Fitting a nanobody to Protein Smf from Geodia barretti

The site on Protein Smf from Geodia barretti poses a problem of mixed chemistry. Nonpolar side chains lie across helices, loops and a β-strand, with charged residues close by, so a binder must cover greasy surface without burying polar groups unpartnered. All structures and binding effects described here were predicted by computation, and none was measured.

Target sequence: MTTSTDQAKYWVAFNRISTIGRARFAILESYFGDLETAWRAGSSDLAAAGLDQRSVRAIVSRRPSISPDAEWERLEKLGIDAITVRDPAYPSLLREVYDYPPVLYVKAQYPA

Starting nanobody: QVQLQESGGGLVQAGGSLRLSCAASGSISNIYLMGWYRQAPGKEREFVAGINSNGSTFYADSVKGRFTISRDNAKNTVYLQMNSLKPEDTAVYYCAVLRLLDGGMVDGRPVFDFYWGQGTQVTVSS

Folding the sequences together gives this model.
């Protein structure tokens, strides 16, 4: 949505990496300020942010094969919106579930 | 497609009670969460209460102890029992459903639909 349009594609990109869940999204956000900056960070900076070595290796090994722009375009072609937990449009109801997804995939034609 | 029909709103004196109902119909086999939001004039829509498919309930702090959400699985209906009502509870109350889209996956992640009802007015006079 408005605050995360240019940033949401980086959340989608990180969401392609299976070791990166709710806790690690929070670590990345806290240290780098935004996920675009985190997406560009080298392995030493990712480790300095507090990620475990397995997660650092997963990001470094998977990142070359993941294009945030291409991922976003693919979702648009499928008619799927990606809404991050930081987006005002993220349903408050869902935030109350213990294991809420950091990125919610929703059919684009759902009511506002 | 999910259709939501809300009922039970109205005018009530402070300290009174109302029971809201929301019946869900249509493609309802994959409902993940049901709940209630409210929107007072000039304010953003806010979460009130929710219930998941296993019966776990969640409440906004402002309504805990006064409001109770429950559901009737046979009727696919969710209820909001509102007790000890205050003028600040005055709002349009919206039923909401989050449903897993049947067969909808992207990158191993579920895809959802989100539905709102048309709303029912609750007015609490002082």
């Amino acid at each position: 949505m408005t605050t995360s349009t240019d940033q949401a594609k980086y959340w989608v990109a990180f969401n392609r990496i299976s070791t990166i869940g709710r806790a690690r999204f929070a670590i990345l956000e806290s240290y780098f300020g935004d996920l675009e900056t985190a997406w560009r960070a080298g392995s030493s900076d990712l480790a300095a942010a507090g990620l475990d070595q397995r997660s650092v290796r997963a990001i470094v090994s998977r990142r070359p094969s993941i294009s945030p722009d291409a991922e976003w375009e693919r979702l648009e072609k499928l008619g799927i919106d990606a809404i991050t937990v930081r987006d005002p449009a993220y349903p408050s109801l869902l935030r109350e579930v213990y294991d809420y997804p950091p990125v919610l995939y929703v059919k684009a034609q759902y009511p506002a | 497609q999910v259709q939501l029909q809300e009922s039970g709103g109205g005018l009530v004196q402070a300290g009174g009670s109302l029971r809201l109902s929301c019946a869900a119909s249509g493609s309802i086999s994959n409902i993940y969460l049901m709940g209630w939001y409210r929107q007072a004039p000039g304010k953003e829509r806010e979460f009130v209460a929710g219930i998941n498919s296993n019966g776990s309930t969640f409440y906004a702090d402002s309504v805990k102890g006064r409001f109770t959400i429950s559901r009737d699985n046979a009727k696919n209906t969710v209820y909001l029992q509102m007790n000890s009502l205050k003028p600040e509870d005055t709002a349009v109350y919206y039923c909401a459903v989050l449903r897993l889209l049947d067969g909808g996956m992207v990158d191993g992640r579920p895809v959802f639909d989100f539905y709102w009802g048309q709303g029912t007015q609750v007015t609490v006079s002082s």

Numbering runs sequentially along each chain, not by an antibody convention. Initially, the binder's L33, Y37 and F47 met the target helix around L93, while CDR3 ran along the target strand from L104 to K107 and reached toward N15. Each variant was built on, and compared with, the best design so far, called the template.

1. F58D+D113E+F114Y was favored by the calculation and became the template. In CDR2, D58 gave up phenylalanine's contact with target E96, instead hydrogen-bonding to target S92 and lying against L93. In CDR3, the longer E113 reached target K107, and Y114 moved from target P91 and Y110 to V106. The whole pose shifted, costing binder Y37 its hydrogen bonds, so no single substitution could be credited.

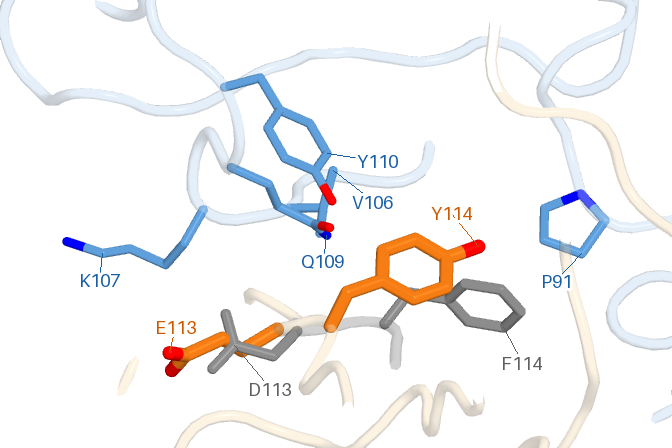
F114Y and D113E near target P91, V106, K107, Q109 and Y110, with old side chains gray, new ones orange and target residues blue. Throughout, dashed lines are the polar contacts of just the one model drawn; the discussion ignores those that don't recur across predictions.

2. N52Q+S53D+Y114N was expected to be a weaker binder. In CDR2, the longer Q52 still touched target L93 but lost asparagine's hydrogen bond to its backbone, and D53 found no stable partner. The small N114 only grazed target V106, where tyrosine had packed. Either loss could have contributed.

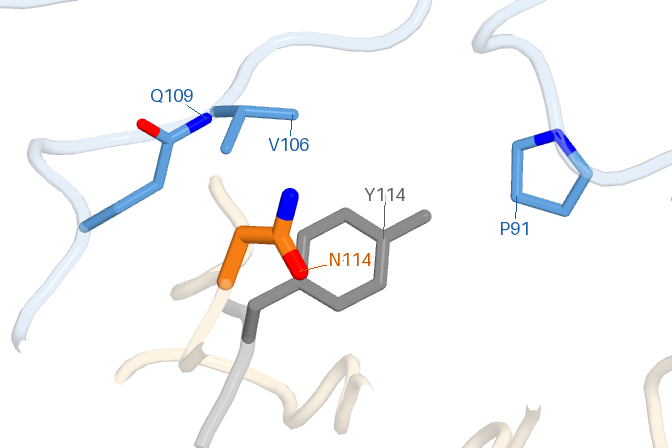
Y114N with target P91, V106 and Q109.

3. D107G was favored by the calculation and carried forward. This CDR3 aspartate had formed salt bridges with target R16 and R74, but also sat near the like-charged E71. Glycine scarcely touched the target, while binder V106 gained packing on target L75, and binder V111 on I80. Relief of repulsion or a freer backbone may have outweighed the lost salt bridges.

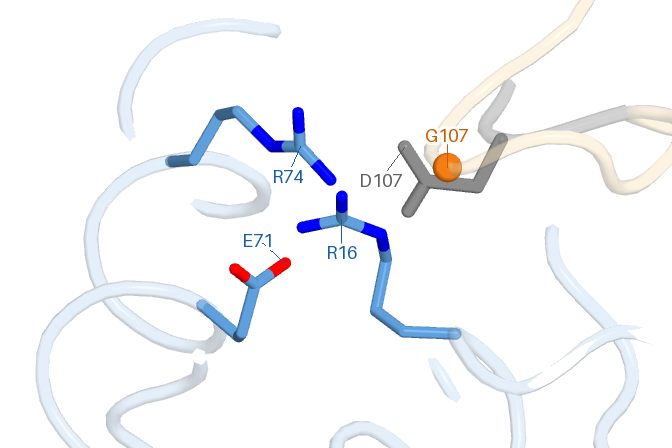
D107G with target R16, E71 and R74.

4. S53W was strongly disfavored by the calculation. Serine had brushed target V97, whereas tryptophan made no lasting contact. The neighboring binder N52 lost both its hydrogen bond to the target L93 backbone and its packing on V97, suggesting that the bulky ring displaced CDR2.

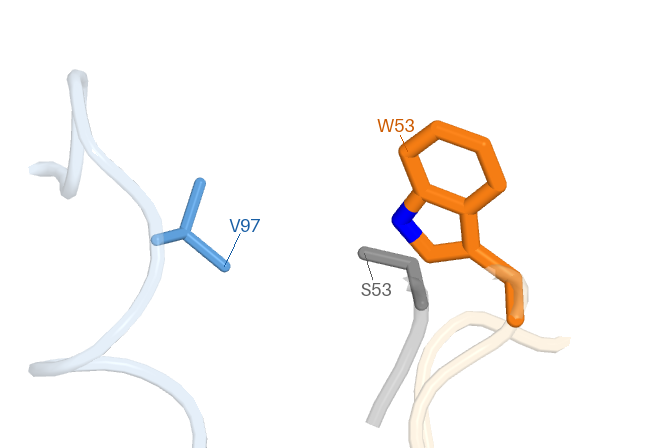
S53W with target V97.

5. V106P+F112L was expected to bind much more weakly. Binder V106 had rested on target L75, I80 and Y105, and proline left that hydrophobic patch. L112 kept target L104 but lost P101 and the backbone hydrogen bond to K107. Binder M105 picked up some of the vacated surface, apparently too little to compensate.

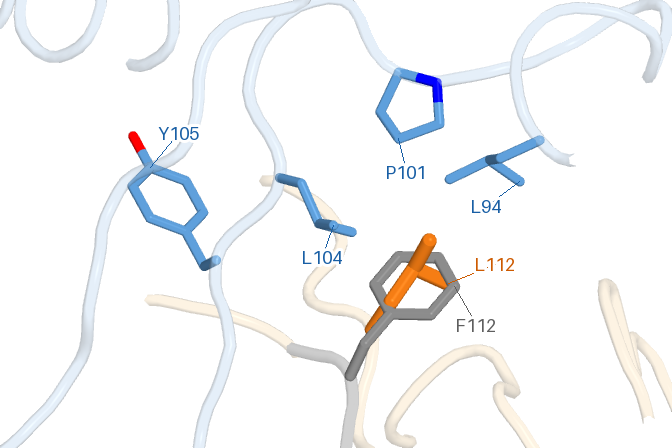
F112L with target L94, P101, L104 and Y105.

6. S56G left the predicted binding about the same, and the template was kept. Serine and glycine at this CDR2 position both merely skimmed target L93, so the hydroxyl probably contributed little. A new hydrogen bond from binder N52 to target E96 brought no clear benefit.

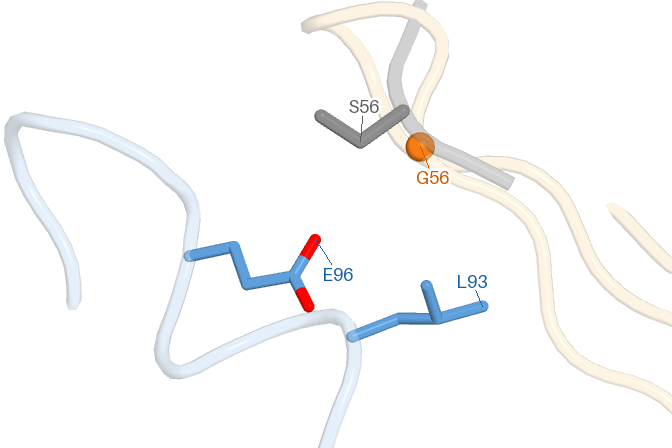
S56G with target L93 and E96.

7. With L33Q+F112Y, a far weaker binder was expected. In CDR1, leucine had covered target P91, L93 and L94, a nonpolar cluster that the polar glutamine hardly touched. Y112 preserved the backbone pairing with the target strand but lost P101. Both substitutions brought polar groups to hydrophobic surface, a plausible cost.

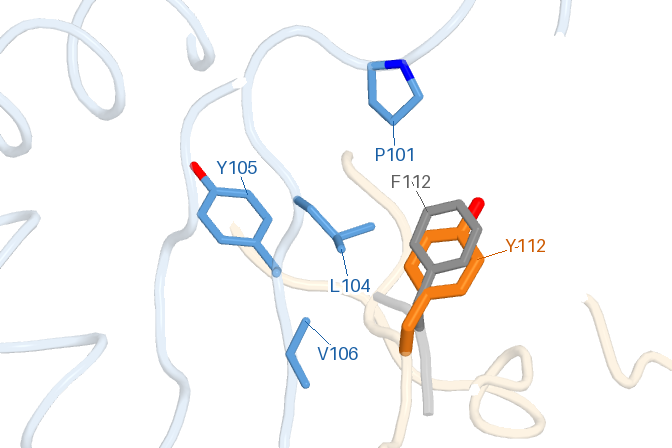
F112Y with target P101, L104, Y105 and V106.

8. G103D was neither favored nor disfavored by the calculation, and was not retained. Neither residue made persistent contact with the target, which probably explains why this CDR3 position tolerated a charge.

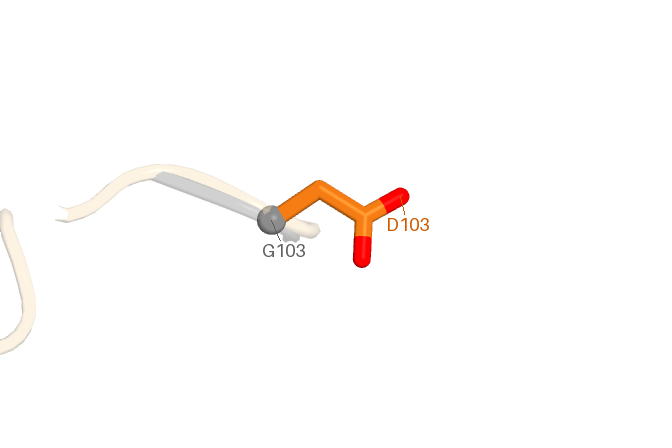
G103D, with no target residue close enough to be drawn.

9. The calculation strongly disfavored R109K+P110K+Y114L. Binder R109 had hydrogen-bonded to target N15 and to the backbone of N15, I17 and I20. Lysine kept the charge and packing but none of these bonds, probably for want of arginine's broad guanidinium group. K110, like proline, stayed peripheral, and L114 gained backbone bonds to target K107 and Q109. Binder N52 also lost its hold on the target L93 backbone.

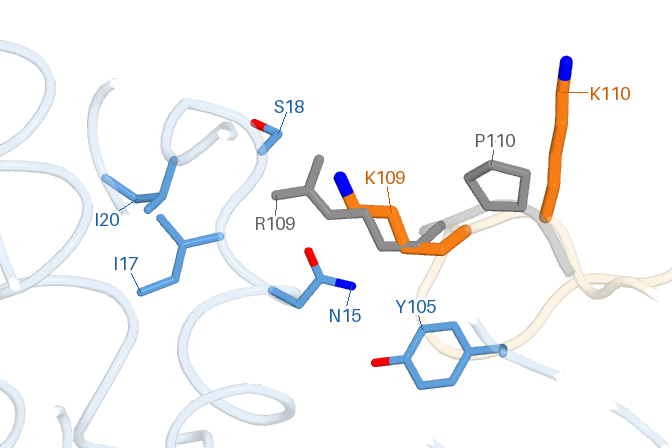
R109K and P110K with target N15, I17, S18, I20 and Y105.

10. G50A+S53N was disfavored by the calculation. Alanine, like glycine, made only glancing contact with target L93, while N53 gained packing on target V97. The contacts did not explain this result.

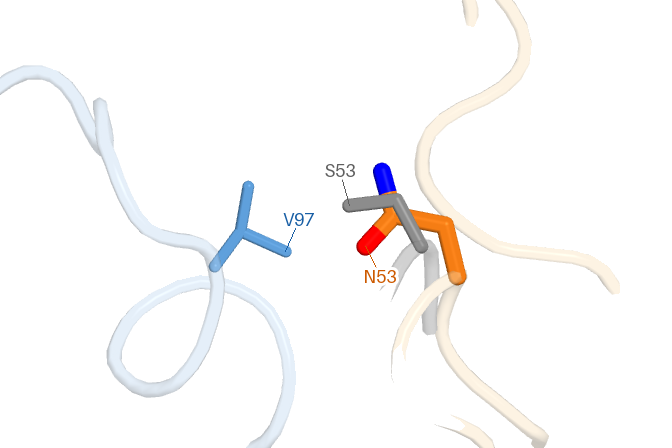
S53N with target V97.

11. G50I alone was expected to be a much weaker binder. Isoleucine packed against target L93, but binder L33 lost target L94 and binder N52 lost its hydrogen bond to the L93 backbone. A side chain at the base of CDR2 may act as a wedge, which would also fit the milder setback of the alanine variant.

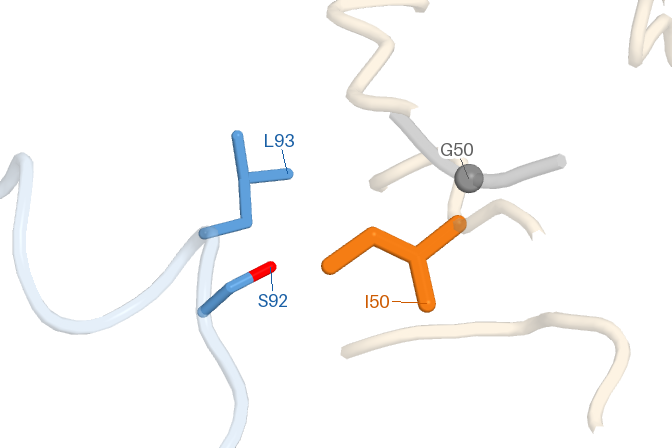
G50I with target S92 and L93.

12. Y32N+S53N+G107P was heavily disfavored by the calculation. In CDR1, Y32 had lain on target L94 and V97 and hydrogen-bonded to D99. None of the new residues held a contact, and binder V106 came away from target L75 and I80. Both the missing ring and a stiffened CDR3 were possible causes.

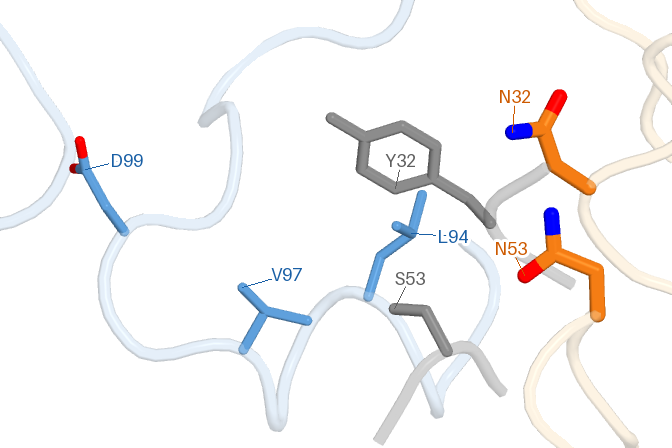
Y32N and S53N with target L94, V97 and D99.

13. Y32T was expected to be a weaker binder. Threonine only brushed target L94 and lost V97 and D99, while binder L33 and N52 also lost packing. Made alone, this substitution suggested that the large ring helps seat its neighbors on the helix. New backbone bonds from binder Y114 did not make up the difference.

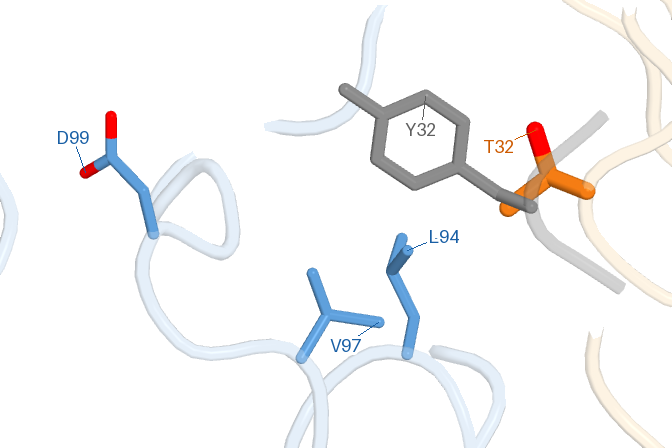
Y32T with target L94, V97 and D99.

14. For T57A+L98F, the calculation pointed to much weaker binding. Position 57 remained at the margin of target L93. In CDR3, F98 reached target P91, but binder N52 lost its bond to the target L93 backbone and binder R109 its bond to I17. The larger ring may have pushed the surfaces out of register.

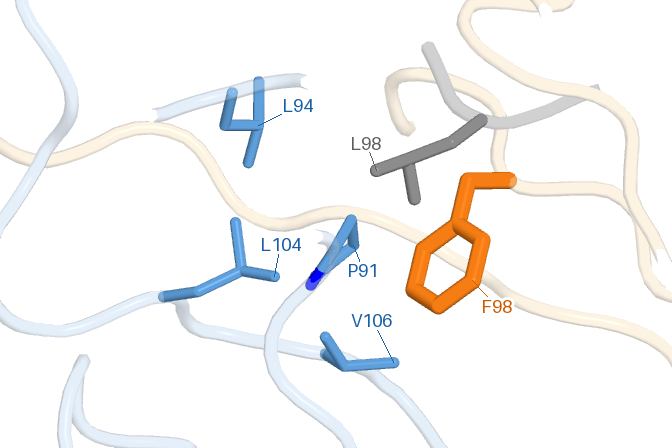
L98F with target P91, L94, L104 and V106.

15. G107P+Y114E was strongly disfavored by the calculation. No reliable binding arrangement emerged, so the new contacts could not be read. Proline restricts a backbone that glycine leaves flexible, and glutamate replaced a ring that had covered target V106, but either explanation was conjecture.

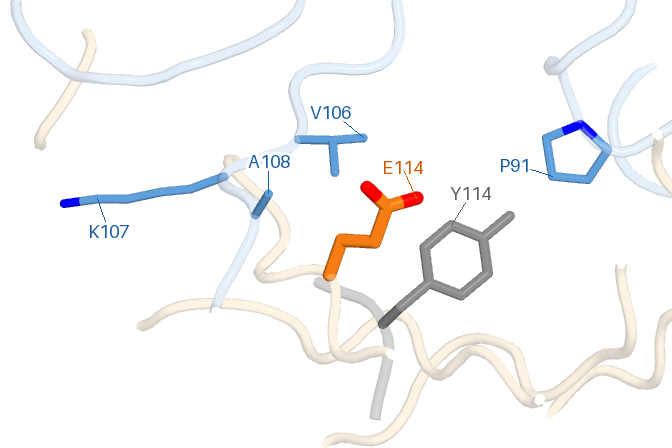
Y114E with target P91, V106, K107 and A108.

16. S56K+L100R was expected to be a stronger binder and became the template. Where serine had hardly reached the target, lysine laid its chain against target L93 and E96 and formed a salt bridge with the latter. R100 in CDR3, like the leucine before it, had no steady partner. K56 was thus the likelier contributor, although it was not tested alone.

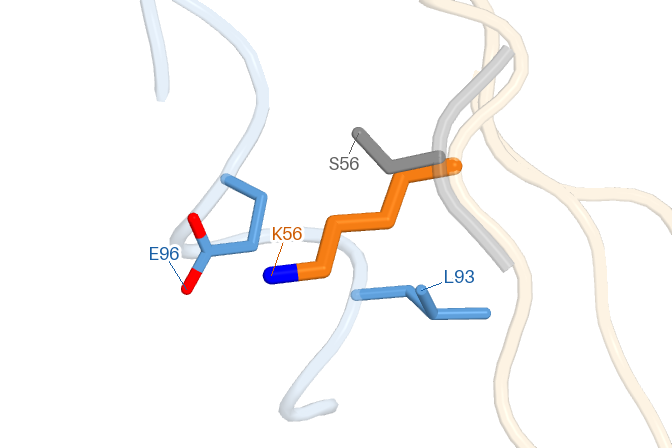
S56K with target L93 and E96.

17. Y32F+N52Y+L101N was strongly disfavored by the calculation. F32 kept target L94 but lost V97, Y52 retained asparagine's contacts, and N101 lost a faint contact with target K107. Farther away, binder R109 lost its bonds to target I17 and I20, and binder F112 left P101, hinting at a disturbance across CDR3.

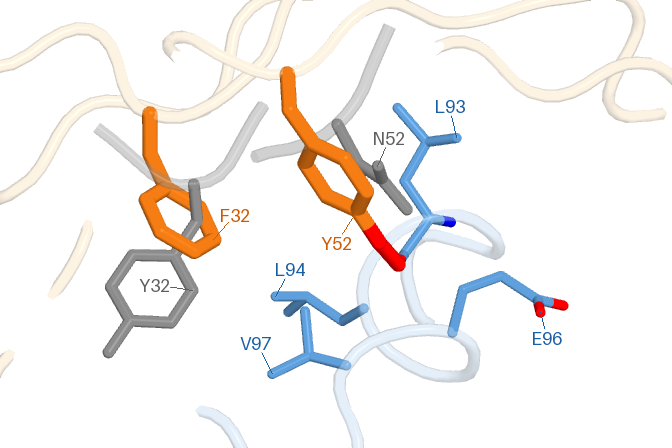
N52Y and Y32F with target L93, L94, E96 and V97.

18. L98Y+F112S was expected to be a far weaker binder. S112 maintained the backbone bonds to target Y105 and K107 but lost phenylalanine's packing on P101, L104 and V106. Y98 covered part of that surface, yet binder Y32 and L33 came off target L94. Strand pairing alone appeared insufficient.

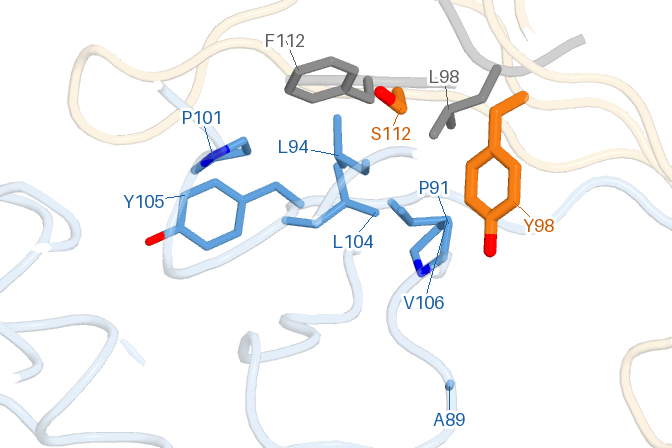
F112S and L98Y with target P91, L94, P101, L104, Y105 and V106.

19. The calculation disfavored S53L+V111M+F112V. L53 gained packing on target V97, but binder Y32 lost it. M111 kept target I80 and Y105 while losing K107, and V112 kept the strand contacts but fell short of target P101. Staying hydrophobic may have limited the damage without reproducing the original fit.

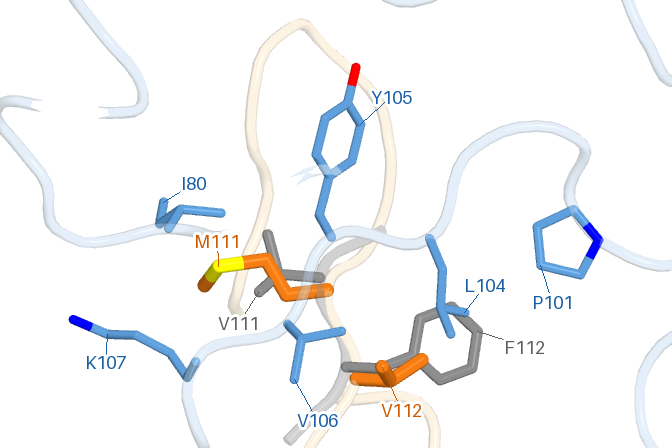
F112V and V111M with target I80, P101, L104, Y105, V106 and K107.

The best design overall was variant 16, which carried S56K+F58D+L100R+D107G+D113E+Y114 in place of F114. It was expected to be a far stronger binder than the starting nanobody, and its interface was predicted with confidence.

Final sequence: QVQLQESGGGLVQAGGSLRLSCAASGSISNIYLMGWYRQAPGKEREFVAGINSNGKTDYADSVKGRFTISRDNAKNTVYLQMNSLKPEDTAVYYCAVLRRLDGGMVGGRPVFEYYWGQGTQVTVSS

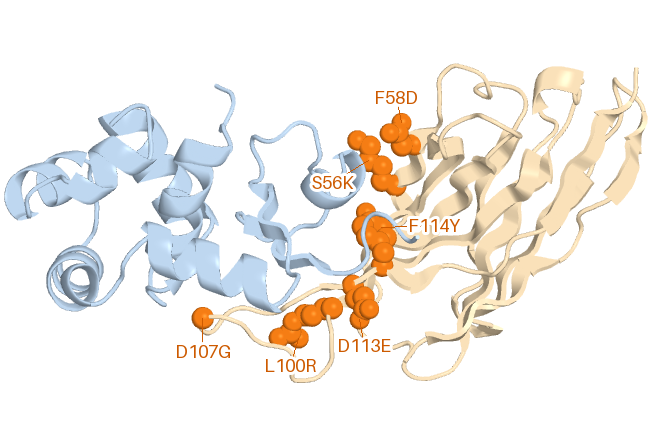
The whole final complex, with the target pale blue, the binder pale orange and side chains that differ from the start as orange spheres.

Around the target helix, the predictions favored a large aromatic at binder position 32 and leucine at 33, together covering target P91, L93, L94 and V97. They also favored keeping binder N52 bonded to the target L93 backbone, and a lysine at 56 paired with target E96. Along the target strand, the preferred CDR3 combined backbone pairing with nonpolar packing: valines at 106 and 111 on target I80 and Y105, phenylalanine at 112 reaching target P101 and L104, and tyrosine at 114 on target V106. Arginine at 109 supplied hydrogen bonds around target N15, and glycine was preferred to aspartate at 107.

The predictions argued against bulk at binder positions 50 and 53, and against shortening Y32. Variants with an aromatic at 98, proline at 106 or 107, lysine at 109 or any tested replacement of F112 also fared poorly, though always in combination with other substitutions. An added contact was a poor guide whenever it came at the expense of neighboring ones.